Substitutions in a minibinder against a bacterial CaMKII association-domain protein

The target is a bacterial protein annotated as containing a calcium/calmodulin-dependent protein kinase II (CaMKII) association domain.

Target sequence: MKLIASALLSGCAIVAGCTSPAGAPQGAPTACKSSNEQEIAALFERWNQALQTGDPHQVVANYAERSILLPTVSNKPRLTPAEKEDYFQHFMEQRPAGRIDLRFIELGCNAAVDAGLYTFTYAKTGDVVHARYTFTYRWDGSRWLITSHHSSAMPEQ

Starting binder sequence: QEQQASSSIRRIFRRLMREEFPGFNTDSPRFDRLFRAYIRYLQDHGGYLGPKIFDEFLEWLARQ

Co-folded model of the target and the binder:
Amino acid sequence: MKLIASALLSGCAIVAGCTSPAGAPQGAPTACKSSNEQEIAALFERWNQALQTGDPHQVVANYAERSILLPTVSNKPRLTPAEKEDYFQHFMEQRPAGRIDLRFIELGCNAAVDAGLYTFTYAKTGDVVHARYTFTYRWDGSRWLITSHHSSAMPEQ
Amino acid sequence: QEQQASSSIRRIFRRLMREEFPGFNTDSPRFDRLFRAYIRYLQDHGGYLGPKIFDEFLEWLARQ
Repeated sequence: MKLIASALLSGCAIVAGCTSPAGAPQGAPTACKSSNEQEIAALFERWNQALQTGDPHQVVANYAERSILLPTVSNKPRLTPAEKEDYFQHFMEQRPAGRIDLRFIELGCNAAVDAGLYTFTYAKTGDVVHARYTFTYRWDGSRWLITSHHSSAMPEQ
Repeated sequence: QEQQASSSIRRIFRRLMREEFPGFNTDSPRFDRLFRAYIRYLQDHGGYLGPKIFDEFLEWLARQ
């Protein structure tokens, strides 16, 4: 028997049949949503377009109910939707627009990581901020939602 | 000197300081002290950037 469950347990079948050591084919009997890197890359544009609305509720709608925002400069993690809305209400005051400079995507079962470098241009001031990012995503059955968002400043030269 | 702040944030702060105080020497040790105070302020007060929070920083600084 090659399944982990057959090596460990009595006759009580607790394991759904797709716990094999090799990853199941995409779209097989696993619960995994089929996805690709372009689909995940588009989620940044969704988030960035939400910024352009000026409405923090639209930005936070991209985040899972249970999620964490780690802003570039603030010492305070934002855990609740209200905490994230408060952050984005202020962040959006200068009309930031983001651009990806480097993107690395890793796909998992109903999960994805998009990490890299991005640049924000603030339309009201012309200021430019270079930063590093990680977005993690989970598929909730109907859409991809951000589960964590970490942003950090570029090191000073 | 603490090198924790992004060069992007230092450039923004320098620009804001020059606009508010045109004669201020942004190559001085006083500028460096003010920048470190600004970074601490941002860290404790939301971490936003721009003229509004800069004005709030100046008001806060005046009360210290």

Nothing here was measured: all structures and all effects on binding are computed predictions.

The first mutant changes the binder from Q to Y at position 4, in the N-terminal loop, and from I to E at position 53, in helix 3. The starting design cannot be placed reliably on the target, so neither old residue has contacts to report. Predicted affinity rises, and both substitutions are kept. Y4 only grazes the target's H130, and E53 lies near the target's E93, where like charges should repel. These contacts do not explain the gain.

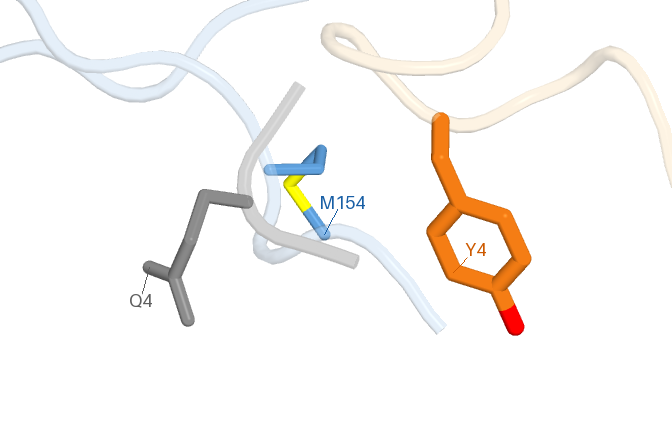
Q to Y at position 4 near target M154, with the old binder laid onto the new pose; in close-ups the old side chain is gray, the new one orange and target residues blue. These views use one predicted model apiece and draw its polar contacts as dashes; a bond that most other predictions lack is treated as absent in the text.

The next mutant has S to P at position 7, in the same loop, where serine makes no consistent contact with the target. The predicted effect is positive, and this becomes the best design so far. P7 rests against the target's E156 and Q157. Proline restricts the backbone and offers a compact nonpolar ring, so it probably both steadies the loop and adds contact surface.

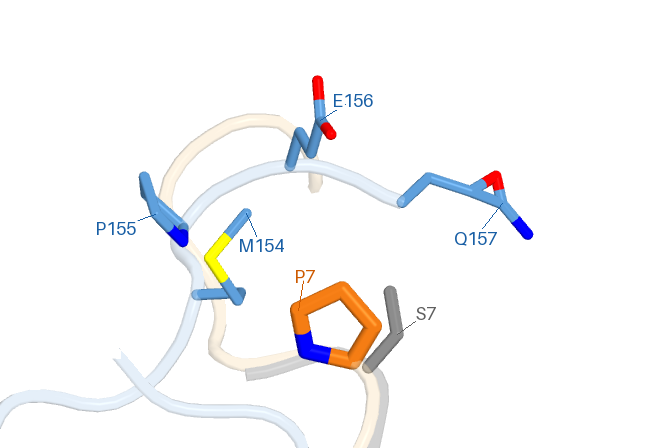
S to P at position 7, with target residues M154 to Q157.

I to M at position 9, in helix 1, is paired with L to H at position 49, in the loop before helix 3. I9 lightly contacts the target's V73 and A153, and L49 lies against its Y122. Predicted affinity falls, and the pair is dropped. M9 brushes target V129, H49 keeps the contact with Y122 and adds a hydrogen bond to it, and binder Q43 reaches target V73. The added contacts leave the decline unexplained, and show that a new hydrogen bond is no guarantee of improvement.

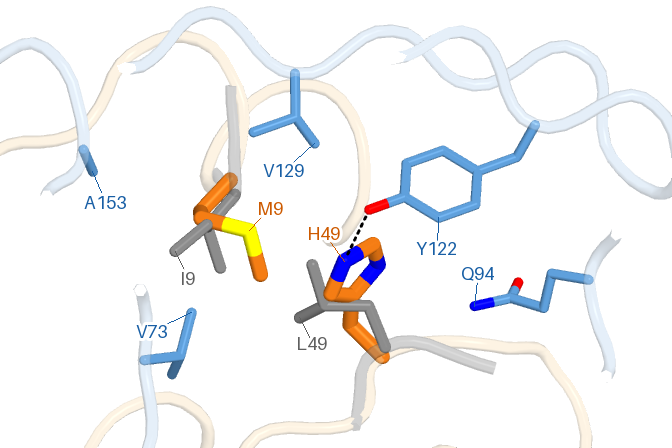
L to H at position 49 and I to M at position 9, with target V73, Y122, V129 and A153.

Another mutant combines R to L at position 11, in helix 1, with Y to M at position 48, in the loop before helix 3. R11 skims the target's V128 and H130, while Y48 hydrogen-bonds to its R78 and sits against its helical residues Y87 and H90. The predicted effect is strongly negative, and both are discarded. The binder can no longer be placed with confidence. Losing a ring beside the target's aromatic side chains is a plausible cause, although position 11 may contribute.

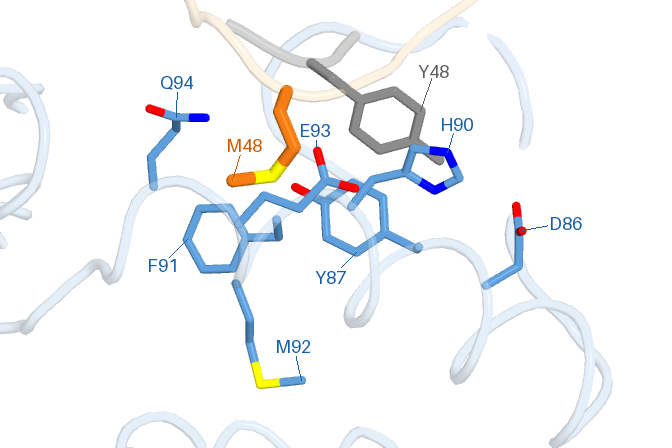
Y to M at position 48, laid onto the earlier pose, with target Y87, H90 and F91.

L to Y at position 42, in helix 2, comes next, together with Y to P at position 48. L42 leans on the target's V73, and Y48 meets its R78, Y87 and H90. Predicted affinity falls sharply, so neither is retained. No dependable binding mode remains. Tyrosine may be too bulky beside V73, and proline cannot supply an aromatic face, but the pair does not separate these possibilities.

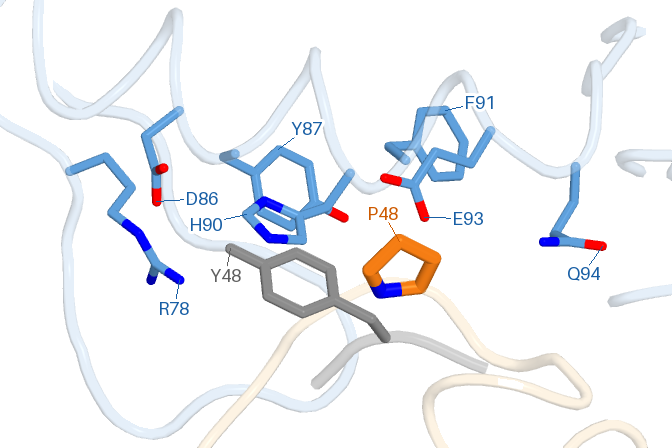
Y to P at position 48, laid onto the earlier pose, with target R78, Y87 and H90.

The following mutant carries I to N at position 12, in helix 1, and G to M at position 47, in the loop after helix 2. I12 lies against the target's D127, and G47 is at the edge of contact with its V73 and S74. The predicted effect is again strongly negative, and the mutant is set aside. Its placement is uncertain. Asparagine may lack the shape that isoleucine provides, or methionine may crowd a turn that suits glycine.

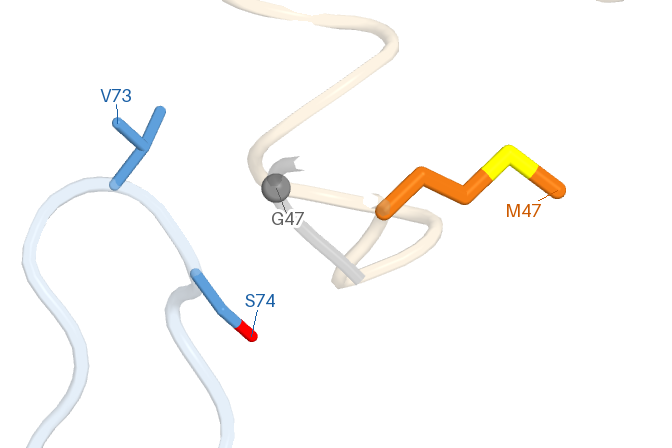
G to M at position 47, laid onto the earlier pose, with target V73 and S74.

P to E at position 7 replaces the proline that rests on the target's E156 and Q157. Predicted affinity falls, and proline stays. E7 puts a negative charge close to that of E156. Repulsion probably adds to the loss of the rigid ring, which would fit proline doing better here than either serine or glutamate.

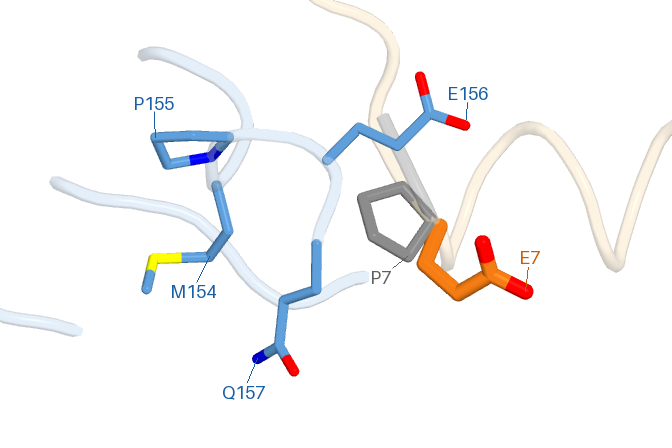
P to E at position 7, with target residues M154 to Q157.

Y to P at position 48 is then made alone, removing the tyrosine that contacts the target's R78, Y87 and H90. The result is a large fall in predicted affinity, and Y48 is retained. The model finds no convincing arrangement of the complex. This substitution is therefore damaging without the change at position 42, probably through loss of ring contacts and perhaps also through strain in the loop.

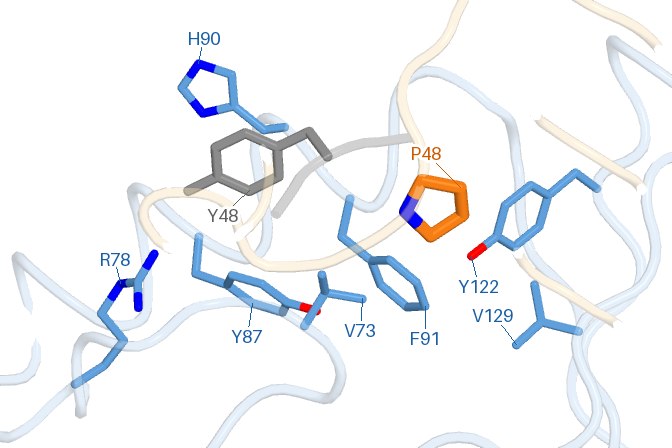
Y to P at position 48 alone, laid onto the earlier pose, with target R78, Y87, H90 and F91.

L to I at position 49 is combined with P to G at position 51, in helix 3. L49 contacts the target's Y122, and P51 grazes its Q94 and T125. The predicted effect is negative, and neither substitution is carried forward. I49 leaves Y122 and only brushes Q94, while G51 has no lasting contact. Binder D44 gains a hydrogen bond to target N75, which apparently does not make up for the lost packing or glycine's greater flexibility.

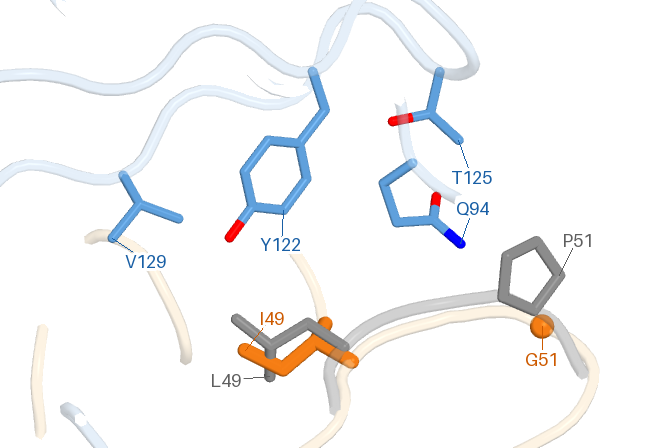
L to I at position 49 and P to G at position 51, with target Q94, Y122 and T125.

In the next mutant, R to E at position 15 alters a helix 1 residue that lies against the target's T125 and forms a salt bridge with its D127. Predicted affinity falls steeply, and arginine is kept. The binder loses its defined position. Reversing the charge most likely turns attraction to D127 into repulsion.

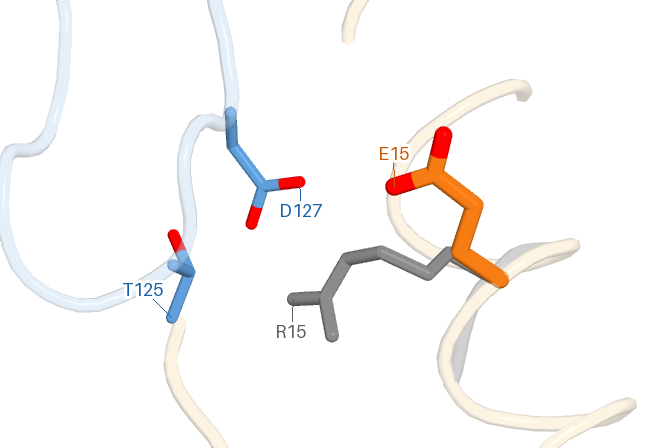
R to E at position 15, laid onto the earlier pose, with target T125 and D127.

A to P at position 37, in helix 2, accompanies Y to H at position 48. A37 has no regular contact with the target, whereas Y48 engages its R78, Y87 and H90. Predicted affinity rises, making this the best design so far. P37 also stays off the target. H48 gives up the hydrogen bond to R78 but nestles against Y87, H90 and now F91. Given the methionine and proline mutants, a flat aromatic ring seems to matter more here than tyrosine's hydroxyl, although P37 may share in the gain.

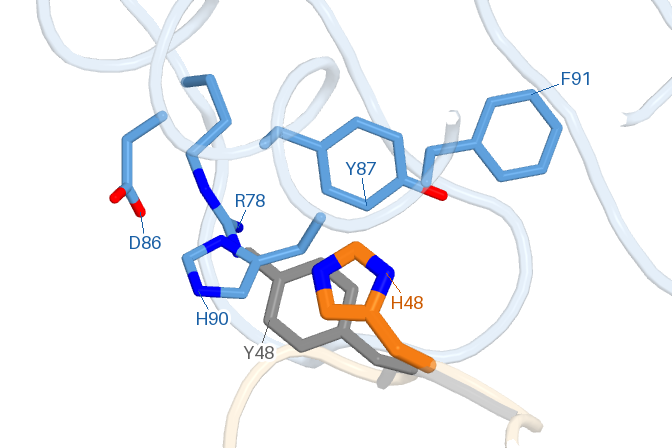
Y to H at position 48, with target R78, Y87, H90 and F91.

The next pair is I to F at position 12 and L to I at position 49, where the old residues lie against the target's D127 and Y122, respectively. The predicted effect is strongly negative, and both are rejected. No trustworthy pose is found. An earlier mutant containing I49 kept its pose, so suspicion leans toward F12, whose ring may not fit the space occupied by isoleucine.

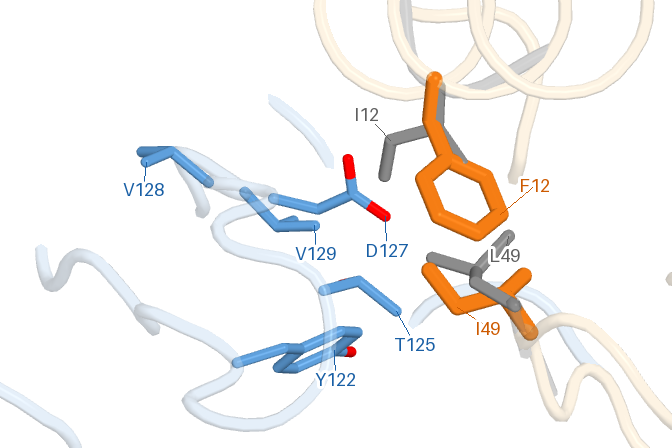
I to F at position 12 and L to I at position 49, laid onto the earlier pose, with target Y122 and D127.

D to F at position 44, in helix 2, replaces a residue in marginal contact with the target's N75. Predicted affinity is essentially unchanged, and aspartate stays. F44 is just as marginal against N75, while binder S6 gains a hydrogen bond to the backbone of target M154. Tolerance of such different side chains suggests that position 44 contributes little.

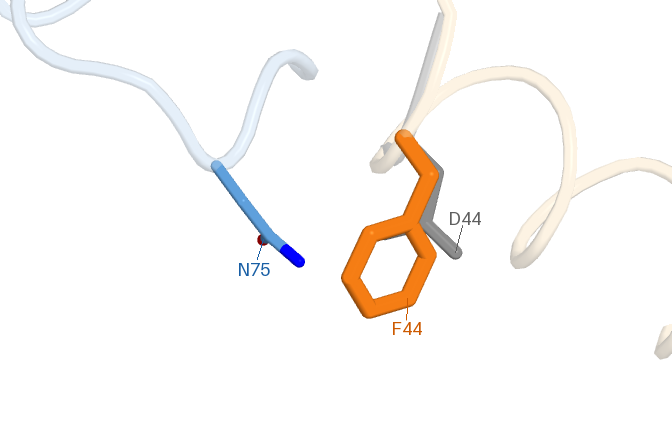
D to F at position 44, with target N75.

R to P at position 11 is made alongside H to N at position 45, in the loop after helix 2. R11 skims the target's V128 and H130, and H45 has no stable contact. The predicted effect is positive, and both join the best design so far. Neither new residue holds a contact with the target, but others shift. Binder Q3 gains a backbone hydrogen bond to target H130, Y4 meets target D101, and I9 gains a backbone hydrogen bond to target E156, while L49 leaves target Y122. The benefit may be indirect, perhaps from proline reshaping the start of helix 1.

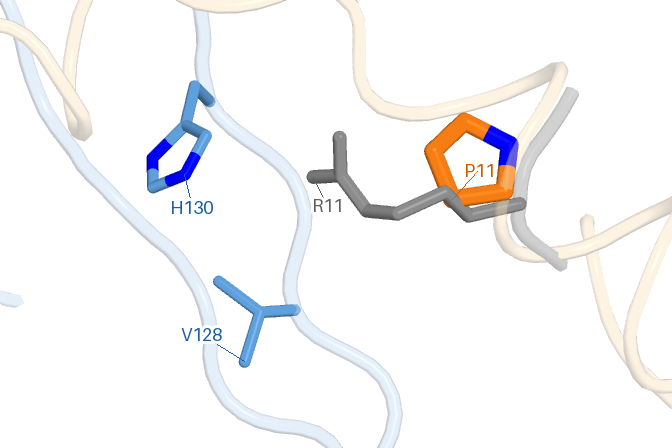
R to P at position 11, with target V128 and H130.

R to E at position 15 returns, now with Q to M at position 43, in helix 2. R15 forms its salt bridge with the target's D127, and Q43 lies against the target's V73 and N75, with a backbone-to-backbone hydrogen bond to N75. Predicted affinity falls far, and the mutant is discarded. The complex is no longer modelled reliably. The charge reversal did this by itself earlier, so little can be inferred about M43.

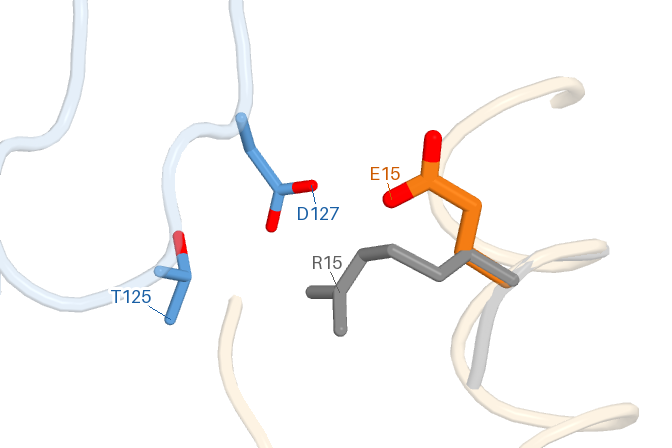
R to E at position 15, laid onto the earlier pose, with target T125 and D127.

Helix 1 next receives R to I at position 10 and I to L at position 12. R10 hydrogen-bonds through its backbone to the target's E156 and also bonds to the backbone of its Q157, while I12 contacts its D127. The predicted effect is strongly negative, and neither is adopted. The binder's placement becomes uncertain. Losing a positive charge near E156 may be responsible, or position 12 may need isoleucine's particular branching.

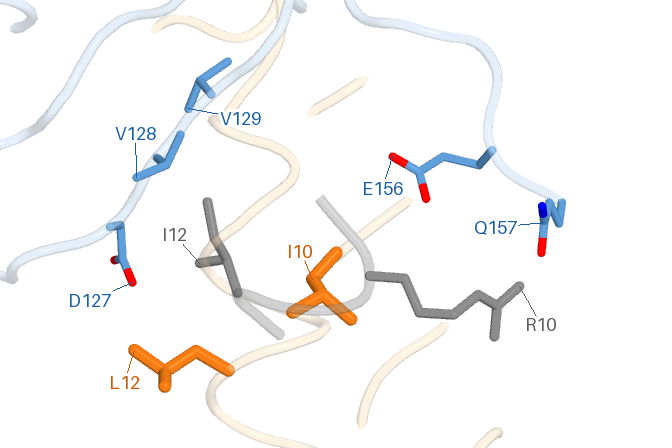
I to L at position 12 and R to I at position 10, laid onto the earlier pose, with target D127, E156 and Q157.

Q to E at position 3, in the N-terminal loop, is paired with R to K at position 10. Q3 makes a backbone hydrogen bond to the target's H130, and R10 bonds to its E156 and Q157. Predicted affinity rises, and both substitutions are kept. E3 and K10 preserve the backbone bonds to H130 and E156, the bond to Q157 is lost, and binder S8 now rests against H130. Lysine retains the positive charge near E156, which may be why it is tolerated, but the gain cannot be assigned to either substitution.

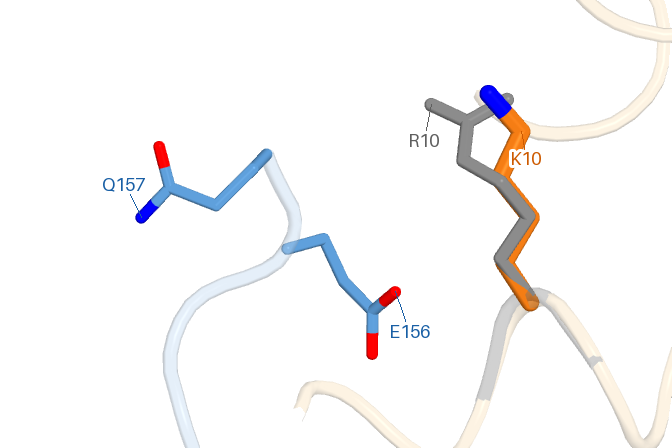
R to K at position 10, with target E156 and Q157.

This last mutant is the best design overall, with a confidently modelled interface and a predicted affinity far above that of the start. It carries E3, Y4, P7, K10, P11, P37, N45, H48 and E53.

Final binder sequence: QEEYASPSIKPIFRRLMREEFPGFNTDSPRFDRLFRPYIRYLQDNGGHLGPKEFDEFLEWLARQ

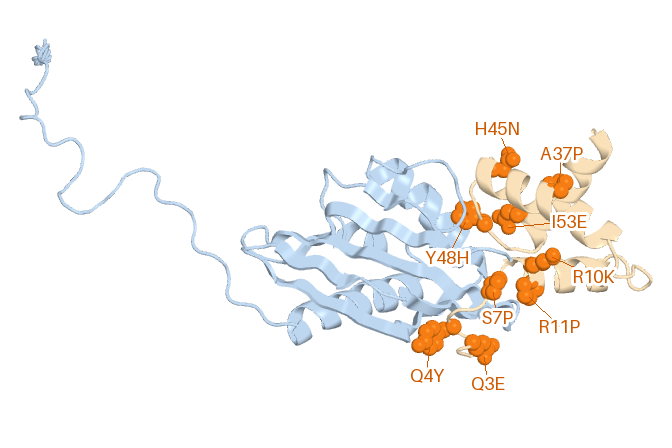
The final complex, with the target pale blue, the binder pale orange and side chains that differ from the start as orange spheres.

The predictions favor a binder whose N-terminal segment follows the target's strands and C-terminal loop. Binder E3 and S8 hydrogen-bond to target H130, Y4 covers target D101 and L117, I9 meets target A153, and the backbones of I9 and K10 bond to target E156. Position 7 does best with proline against target P155 to Q157, and position 10 appears to suit a positive side chain. Beside target D127, the predictions favor arginine at position 15 and, less certainly, isoleucine at position 12, whose replacements were all made in pairs.

Further along the binder, position 48 calls for an aromatic ring, histidine or tyrosine, against the target helix bearing Y87, H90 and F91. Binder L42 and Q43 cover target V73, with Q43 also bonding to N75. Binder P51 meets target T125 and K52 forms a salt bridge with target E93, although none of these was changed alone. The clearest things to avoid are proline at position 48 and negative charge at positions 7 and 15, where it faces the target's E156 and D127.